Interviewer: How does a nanobody grip a patch of strands and loops made largely of charged and polar residues, with little hydrophobic surface to bury? That is the problem at this site on major sperm protein from Trichuris.

The target sequence is: MAAQDEVKTQPDKRFSFNAPYSKDQVYAIRLTDDGPKPVMWTIQSTAPDRIKFSAENGYLPPTESTNVTVTLNPFEFKDGLNDRFNIEWINVPDDGPKAFDMEYMQKCDVIKKKVITIHYNL

The starting nanobody is: QVQLVESGGGSVQAGGSLRLSCAASGKIFDTYDMGWFRQAPGKEREGVAALITFSGRTYYADSVKGRFTVSLDNAKNTVYLQMNSLKPEDTALYYCAAFNVTVVKKLEAENVDYWGQGTQVTVSA

The predicted pose of the binder on its target:
């Protein structure tokens, strides 16, 4: 289903971290399958050395949600960072896998995606 | 909202090179992947190359692999297509495209959200 965004996130467009950056910070992003079909999904960041997720992939039945814990490790903040989360997913047909399956995703021509920008508050 | 402006097209003899540029508005690379399509006279628009801006991974149609290179300059908000060893069959109107899906196997025009106006490339024998 082109153009339809079955995966809703909270926060939706912008994810913020807060100064100081000298200790671990722990937050969450909530993923919801708002469509009629299950999804299998992945999440990545542009800064994997310092941003960790409690789960990097999963499977969501229709209407269900999951919280993914986001941990920011201490780092030396520099102005001008352009970090992002990348959430990717496909709809799973009724006769498809019942759990996350990377090989299944790689057989698609395209994978749906959502990019969330990261803001580092000072 | 999104504007894409191509430049760098022209005429060249077979074996020559051209570099196409696509200047994009705003912070498009934060959200969209970028690619190039072409349309020869009497043919459908076909995907040529794509760049997945998140990972830097690239995709090329079989007909251009090894000859074309897609790249970006994030500071200039510009995507490039370097075309080397050009052939007469590369003659086409080349379009810059932005899309909000990750290309795995095939870049299709139906997945494009924004198109540029196109720039003509003509390769003479």
């Amino acid at each position: 289903m082109a153009a339809q965004d079955e995966v809703k996130t909270q926060p939706d467009k912008r994810f913020s971290f807060n100064a100081p950056y000298s200790k671990d910070q722990v937050y969450a992003i909530r993923l919801t399958d708002d469509g009629p079909k299950p999804v299998m999904w992945t999440i990545q960041s542009t800064a994997p050395d310092r941003i960790k997720f409690s789960a990097e992939n999963g499977y969501l039945p229709p209407t269900e949600s999951t919280n993914v814990t986001v941990t920011l490790n201490p780092f030396e903040f520099k102005d001008g960072l352009n970090d992002r989360f990348n959430i990717e997913w496909i709809n799973v047909p009724d006769d498809g896998p019942k759990a996350f399956d990377m090989e299944y995703m790689q057989k698609c021509d395209v994978i749906k995606k959502k990019v969330i920008t990261i803001h580092y508050n000072l | 909202q999104v504007q894409l402006v191509e430049s760098g097209g022209g005429s060249v003899q077979a074996g020559g090179s051209l570099r196409l540029s696509c200047a994009a508005s705003g912070k498009i690379f934060d959200t969209y992947d970028m690619g190039w399509f072409r349309q020869a006279p009497g043919k459908e628009r076909e995907g040529v190359a794509a760049l997945i801006t998140f990972s830097g991974r690239t995709y090329y149609a079989d007909s251009v692999k090894g000859r074309f290179t897609v790249s970006l300059d994030n500071a200039k908000n510009t995507v490039y297509l370097q075309m080397n060893s050009l052939k007469p069959e590369d003659t086409a109107l080349y379009y810059c495209a932005a899309f909000n899906v990750t290309v795995v196997k095939k870049l299709e025009a139906e997945n494009v959200d924004y198109w540029g106006q196109g720039t003509q490339v003509t390769v003479s024998a």

Designer: All structures and binding effects here are computed predictions, not measurements. Numbering is sequential along each chain. The binder's CDR3 hydrogen-bonds to the backbone of target Asp109 and Ile111. Its Asp33, in CDR1, forms a salt bridge with target Lys113, and its Phe54, in CDR2, lies across target Gln44, Ser45, Thr46, Arg84 and Asn86. Each step mutates the parent sequence, the best binder so far, and is compared with it.

Interviewer: What happens with Phe54→Tyr and, in CDR3, Asn111→Asp?

Designer: The modelled interface deteriorates, so the parent sequence stays. Tyrosine adds a hydroxyl to the ring, while aspartate puts a charge where asparagine rested against target Val110. The variant cannot be placed reliably on the target, leaving its contacts unknown and neither mutation singled out.

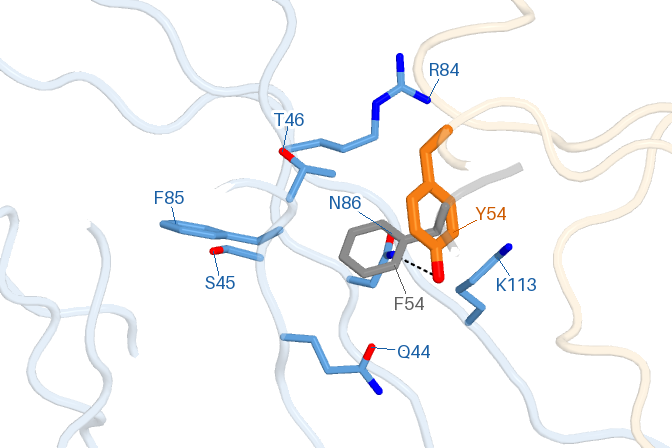
Phe54→Tyr near target Gln44, Thr46 and Arg84, with the old side chain gray, the new one orange and target residues blue. The close-ups each come from a single predicted structure, whose polar contacts are dashed; some don't hold up in repeat predictions, and the text doesn't count them.

Interviewer: And Tyr32→Val in CDR1 with Asn100→Gln in CDR3?

Designer: That pair underperforms in silico. Binder Tyr32 has no persistent target contact, and Asn100 only grazes target Lys113. Losing the aromatic ring might unsettle CDR1, but there is no dependable model of the new complex to support that.

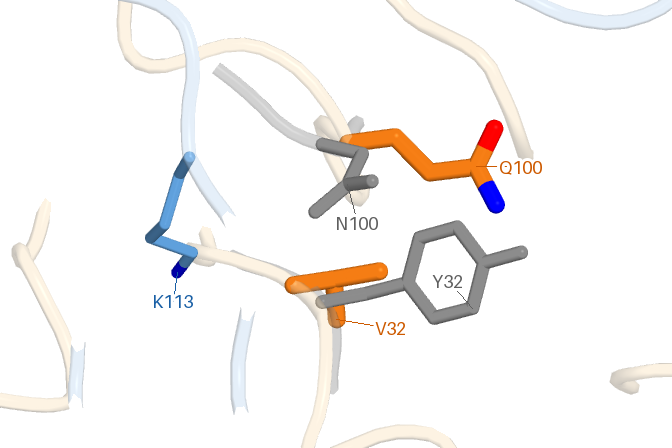
Tyr32→Val and Asn100→Gln, with target Lys113.

Interviewer: What about Ile52→Asn in CDR2 and Val104→Thr in CDR3?

Designer: Predicted affinity increases, and both enter the parent sequence. Valine lay against target Gln106, Asp109 and Ile111. Threonine, similar in shape but with a hydroxyl, keeps the Ile111 contact and hydrogen-bonds to the backbone of target Cys108 and Asp109. The new Asn52 brushes target Lys113, and binder Glu108 no longer sits close to the like-charged Asp109. Satisfying exposed backbone plausibly helps, though neither mutation is tested alone.

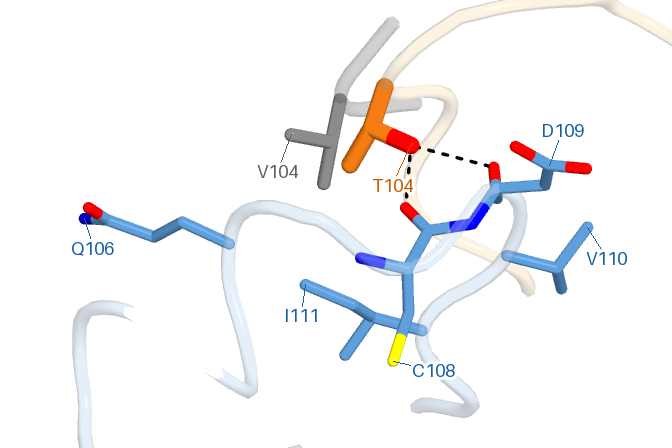
Val104→Thr, with target Cys108, Asp109 and Ile111.

Interviewer: How do Thr102→Gly and Thr104→Leu, both in CDR3, fare?

Designer: The modelled interface deteriorates sharply. Binder Thr102 hydrogen-bonds to target Glu88 and pairs backbones with target Ile111. This step removes both threonine hydroxyls, adding flexibility at one position and bulk at the other. That may disrupt the pairing, although the new arrangement is uncertain.

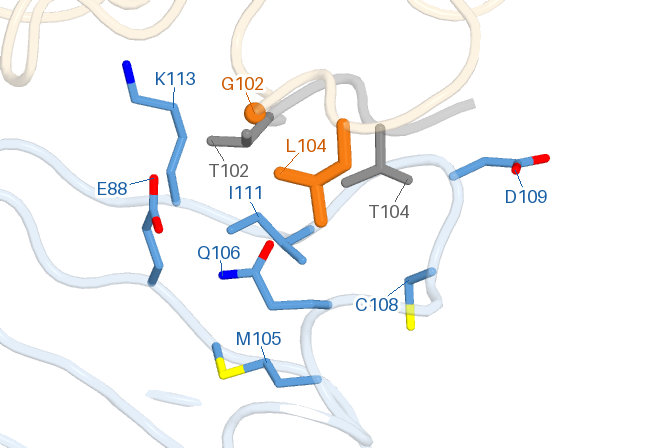
Thr102→Gly and Thr104→Leu, with target Glu88, Asp109 and Ile111.

Interviewer: In the same loop, what of Val101→Leu with Thr102→Pro?

Designer: They are expected to hurt badly, and no reliable complex emerges. In the parent sequence, Val101 sits against target Val110. Proline lacks both threonine's hydroxyl and a backbone NH, so it probably suits the pairing with target Ile111 poorly, but the larger leucine could contribute.

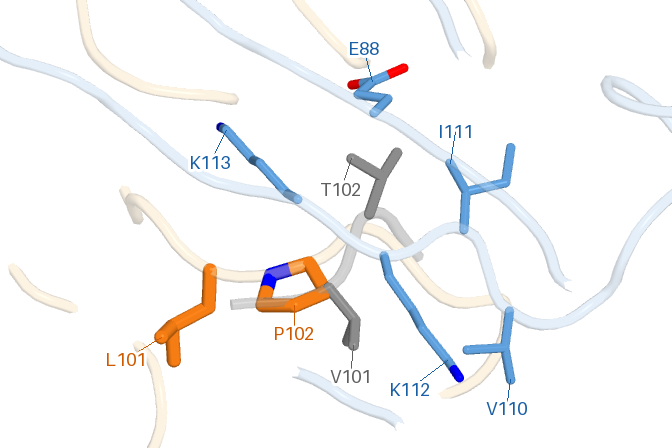
Val101→Leu and Thr102→Pro, with target Glu88, Val110 and Ile111.

Interviewer: What does Asp33→Asn with Thr102→Val do?

Designer: Predicted affinity decreases. Binder Asn33 still lies against target Lys113, without the salt bridge. Binder Val102 keeps the backbone bond to target Ile111 and touches target Glu88, but cannot hydrogen-bond to it. Since both mutations roughly preserve shape, the lost polar interactions are the likely cost.

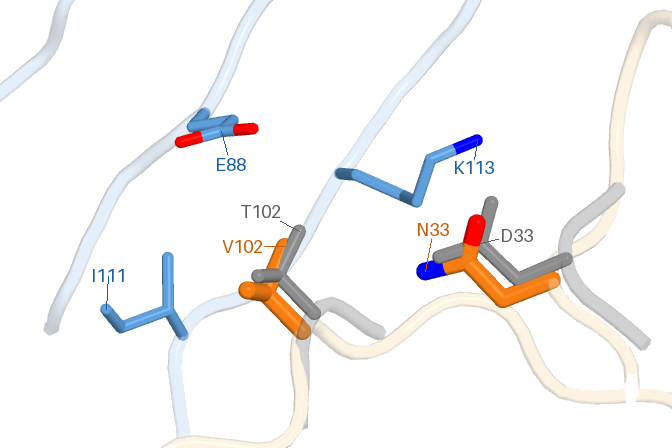
Asp33→Asn and Thr102→Val, with target Glu88, Ile111 and Lys113.

Interviewer: And Asp33→Thr with Val101→Leu?

Designer: This variant underperforms in silico. Leucine meets target Val110 as valine did, whereas threonine trades the salt bridge to target Lys113 for a glancing contact. That points toward the missing charge, without clearing leucine.

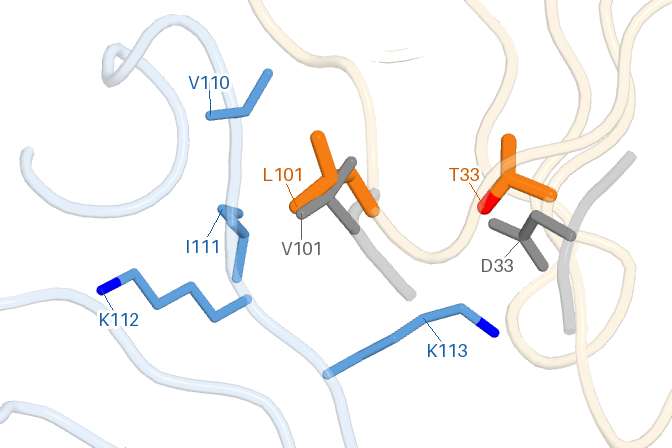
Asp33→Thr and Val101→Leu, with target Val110 and Lys113.

Interviewer: What follows from Phe29→Leu in CDR1 and Ser55→Asp in CDR2?

Designer: The modelled interface improves, and both are carried forward. Binder Phe29 only skimmed target Arg84, Ser55 had no lasting contact, and neither replacement has one, so the effect looks indirect. Elsewhere, binder Asn52 gains a hydrogen bond to target Lys113, and binder Arg57 a salt bridge to target Glu88. Binder Lys105 exchanges its salt bridge with target Asp109 for a backbone bond.

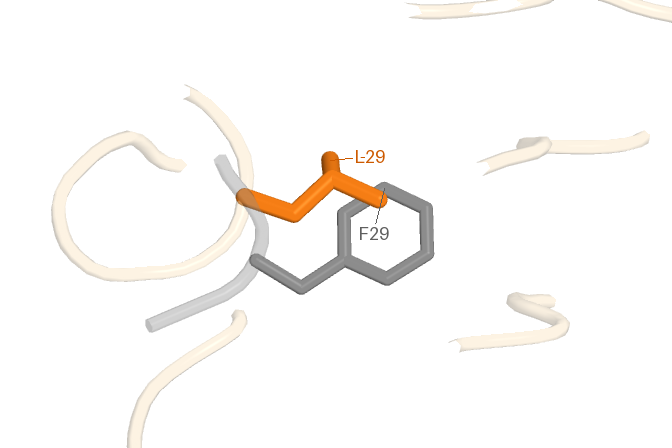
Phe29→Leu, with no target residue near enough to draw.

Interviewer: How about Phe54→Leu with Asp113→Leu in the binder's CDR3?

Designer: The combination is expected to hurt. Leucine at 54 reaches only target Thr46 and Asn86, a fraction of what the ring covered, and position 113 loses a faint contact with target Ala3. Reduced coverage seems the likelier cause.

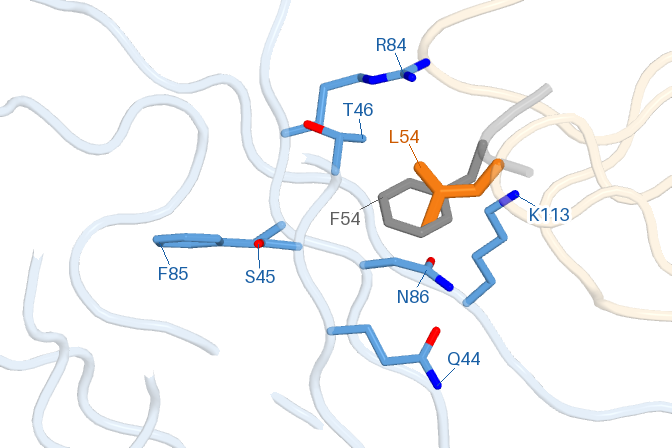
Phe54→Leu, with target Gln44, Thr46, Arg84 and Asn86.

Interviewer: And Asn100→Glu with Thr102→Ser?

Designer: Predicted affinity falls. By now binder Asn100 pairs backbones with target Lys113, and glutamate loses that bond. Serine keeps threonine's bonds to target Glu88 and Ile111, but those from binder Asn52 to Lys113 and binder Lys105 to target Asp109 disappear. Keeping the hydroxyl is apparently not enough in this pair.

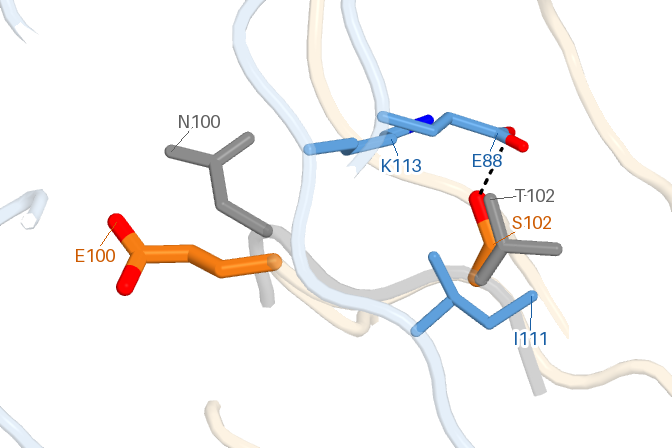
Asn100→Glu and Thr102→Ser, with target Glu88, Ile111 and Lys113.

Interviewer: What comes of Asp33→Gln with Val101→Ile?

Designer: A large decrease in predicted affinity. Glutamine removes the charge facing target Lys113, and isoleucine adds bulk where valine met target Val110. Without a trustworthy placement of the binder, contacts cannot explain the size of the drop.

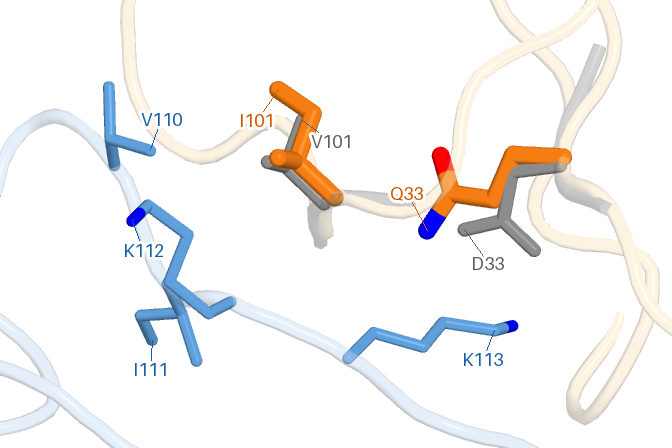
Asp33→Gln and Val101→Ile, with target Val110 and Lys113.

Interviewer: Suppose the binder takes Asn100→Lys and Asp113→Gly?

Designer: It underperforms severely in silico and shifts on the target. Neither new residue holds a contact, and target Lys113 loses its hydrogen bonds to binder positions 100 and 52. Repulsion between the lysines is one possible reason; a loop loosened by glycine is another.

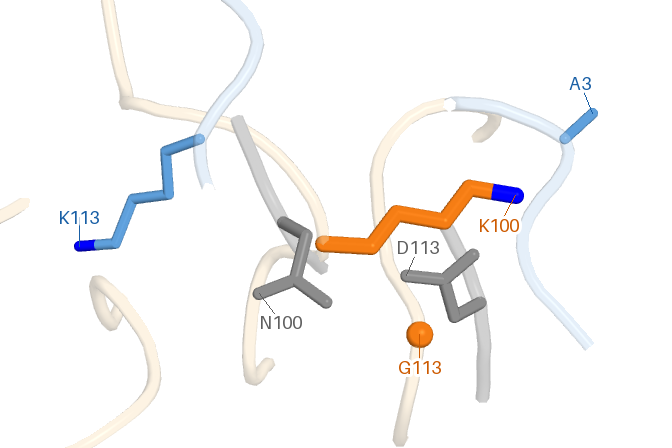
Asn100→Lys and Asp113→Gly, with target Ala3 and Lys113.

Interviewer: How does Phe54→Trp with Asn100→Gln compare?

Designer: The modelled interface deteriorates. Tryptophan covers the same patch as phenylalanine and adds a hydrogen bond to target Gln44, while glutamine preserves the backbone bond to target Lys113. Elsewhere, binder Lys105 gains a salt bridge to target Asp109 but stops lying against target Lys107, and binder Arg57 loses its salt bridge. These mixed changes give no clear explanation.

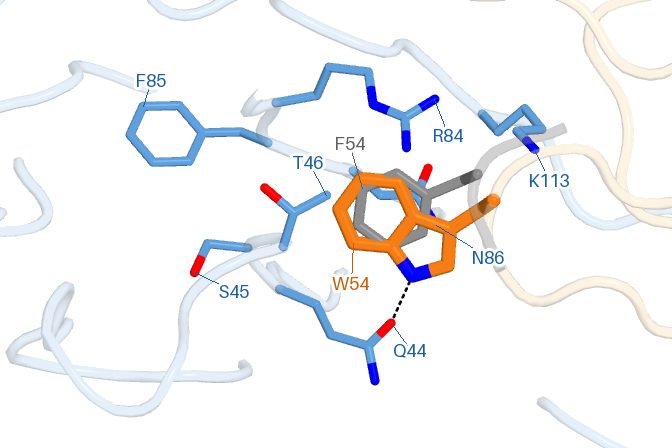
Phe54→Trp, with target Gln44, Thr46 and Arg84.

Interviewer: And Arg57→Ser in CDR2 with Asn100→Gln?

Designer: This pair outperforms the parent sequence in silico, and both are kept. Serine gives up the salt bridge to target Glu88, and glutamine makes the same backbone bond to target Lys113 as asparagine. The contacts do not account for the gain, but that salt bridge appears dispensable. Glutamine's presence here also casts suspicion on tryptophan in the previous step.

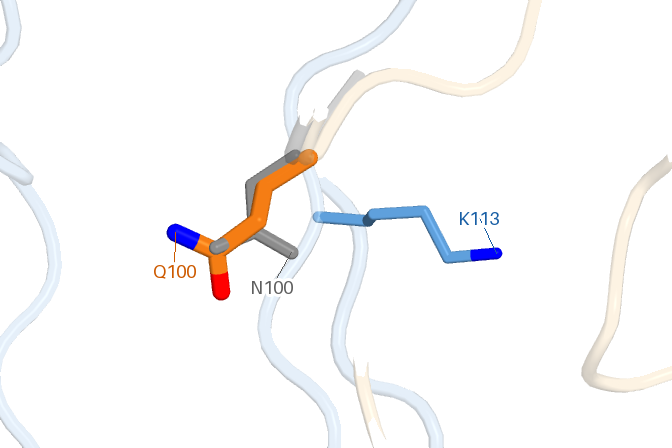
Asn100→Gln, with target Lys113.

Interviewer: What about Phe54→Tyr with Lys106→Glu in CDR3?

Designer: Predicted affinity decreases steeply. Tyrosine retains the ring contacts and adds a hydrogen bond to the backbone of target Ser45. Glutamate loses lysine's light contact with target Asp109 and Val110, and binder Thr104 and Lys105 lose their backbone pairing with Asp109. An acid near that aspartate may push the loop away, though tyrosine could share the blame.

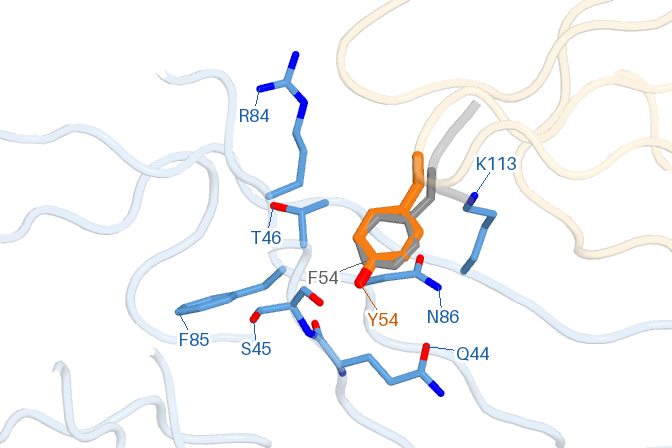
Phe54→Tyr, with target Ser45, Thr46 and Arg84.

Interviewer: And Phe54→Trp with Lys105→His in CDR3?

Designer: Together they are expected to hurt. Tryptophan again hydrogen-bonds to target Gln44. Histidine keeps the backbone pairing with target Asp109, but loses both the packing and the hydrogen bond that lysine made with target Lys107. Either the bigger ring or the lost reach could be responsible.

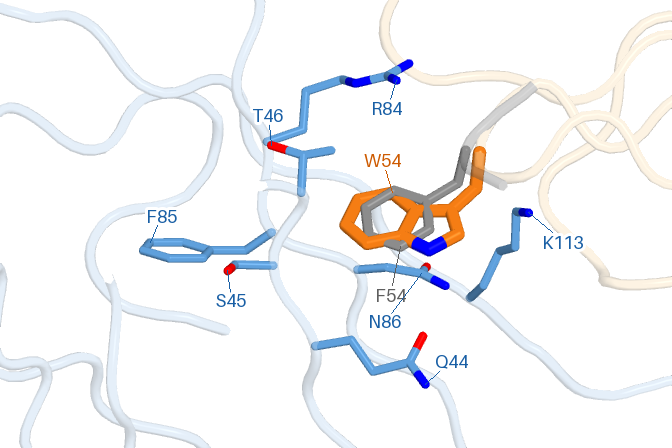
Phe54→Trp, with target Gln44, Arg84 and Asn86.

Interviewer: What is the effect of Phe54→Thr with Lys106→Gly?

Designer: The modelled interface deteriorates greatly. Threonine replaces the ring's broad coverage with marginal contacts to target Thr46, Arg84, Lys113 and Val115. Glycine holds no contact, and backbone bonds from binder Thr53 to Arg84 and binder Lys105 to target Asp109 are lost. Both loops seem to lose their seating.

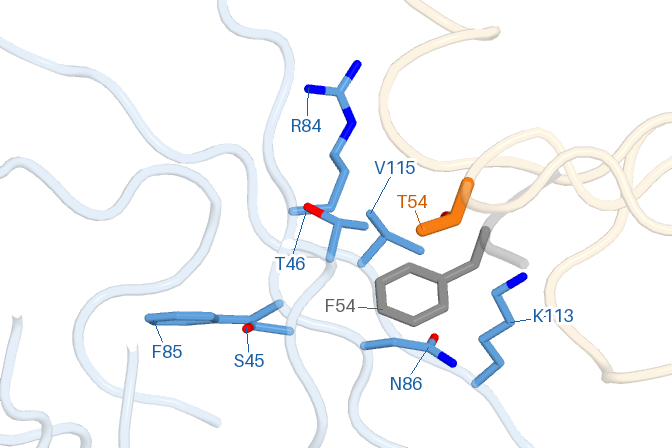
Phe54→Thr, with target Thr46, Arg84, Lys113 and Val115.

Interviewer: How do Leu29→Arg and Thr102→Ile fare?

Designer: They underperform by a wide margin in silico, with no reliably modelled complex. Isoleucine cannot reproduce threonine's hydrogen bond to target Glu88, and arginine brings positive charge where leucine grazed target Arg84. Either might be costly.

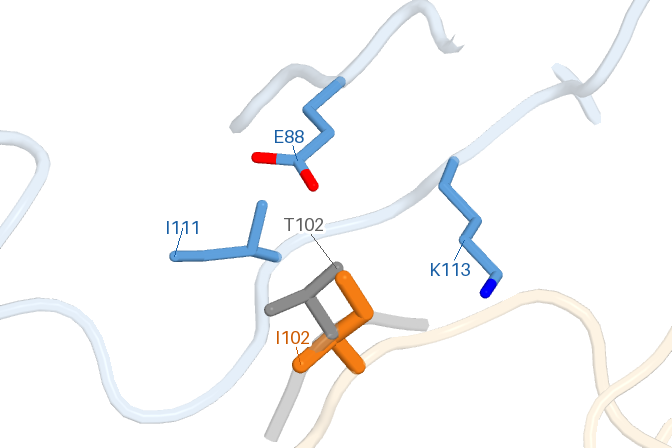
Thr102→Ile, with target Glu88, Ile111 and Lys113.

Interviewer: Which design comes out best overall?

Designer: The one carrying Phe29→Leu, Ile52→Asn, Ser55→Asp, Arg57→Ser, Asn100→Gln and Val104→Thr. It far outperforms the start in silico, and its interface is confidently predicted.

Its sequence is: QVQLVESGGGSVQAGGSLRLSCAASGKILDTYDMGWFRQAPGKEREGVAALNTFDGSTYYADSVKGRFTVSLDNAKNTVYLQMNSLKPEDTALYYCAAFQVTVTKKLEAENVDYWGQGTQVTVSA

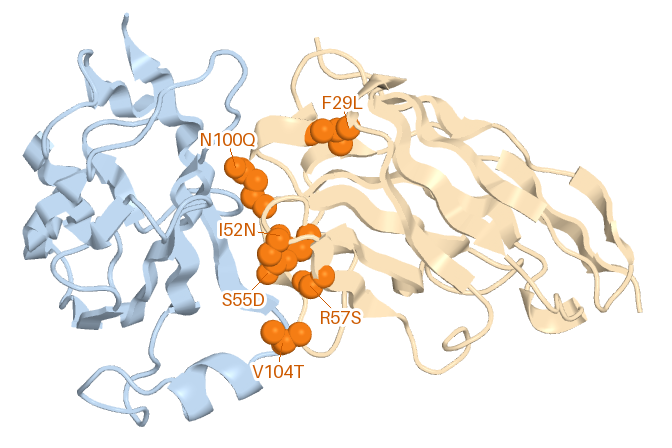
The final complex, with the target pale blue, the binder pale orange and side chains that differ from the start as orange spheres.

Interviewer: So what does this target want from a binder?

Designer: The predictions favor a CDR3 that follows the target's backbone, pairing binder Gln100 with target Lys113, Thr102 with target Ile111, and Thr104 and Lys105 with target Asp109. Threonine suits 102 and 104, offering compact hydrogen-bonding groups to target Glu88 and the backbone around target Cys108. Valine at 101 covers target Val110, and lysine at 105 reaches target Lys107.

Outside CDR3, they favor aspartate at 33 and asparagine at 52 around target Lys113, and phenylalanine at 54 across the patch around target Thr46 and Arg84.

They disfavor variants that neutralize 33, replace Thr102, enlarge 101, put a charge at 100 or remove the lysine at 105 or 106. Variants with smaller residues at 54 lose coverage, and those with other rings fare worse despite extra hydrogen bonds. Because every step pairs mutations, each of these single-position preferences remains an inference.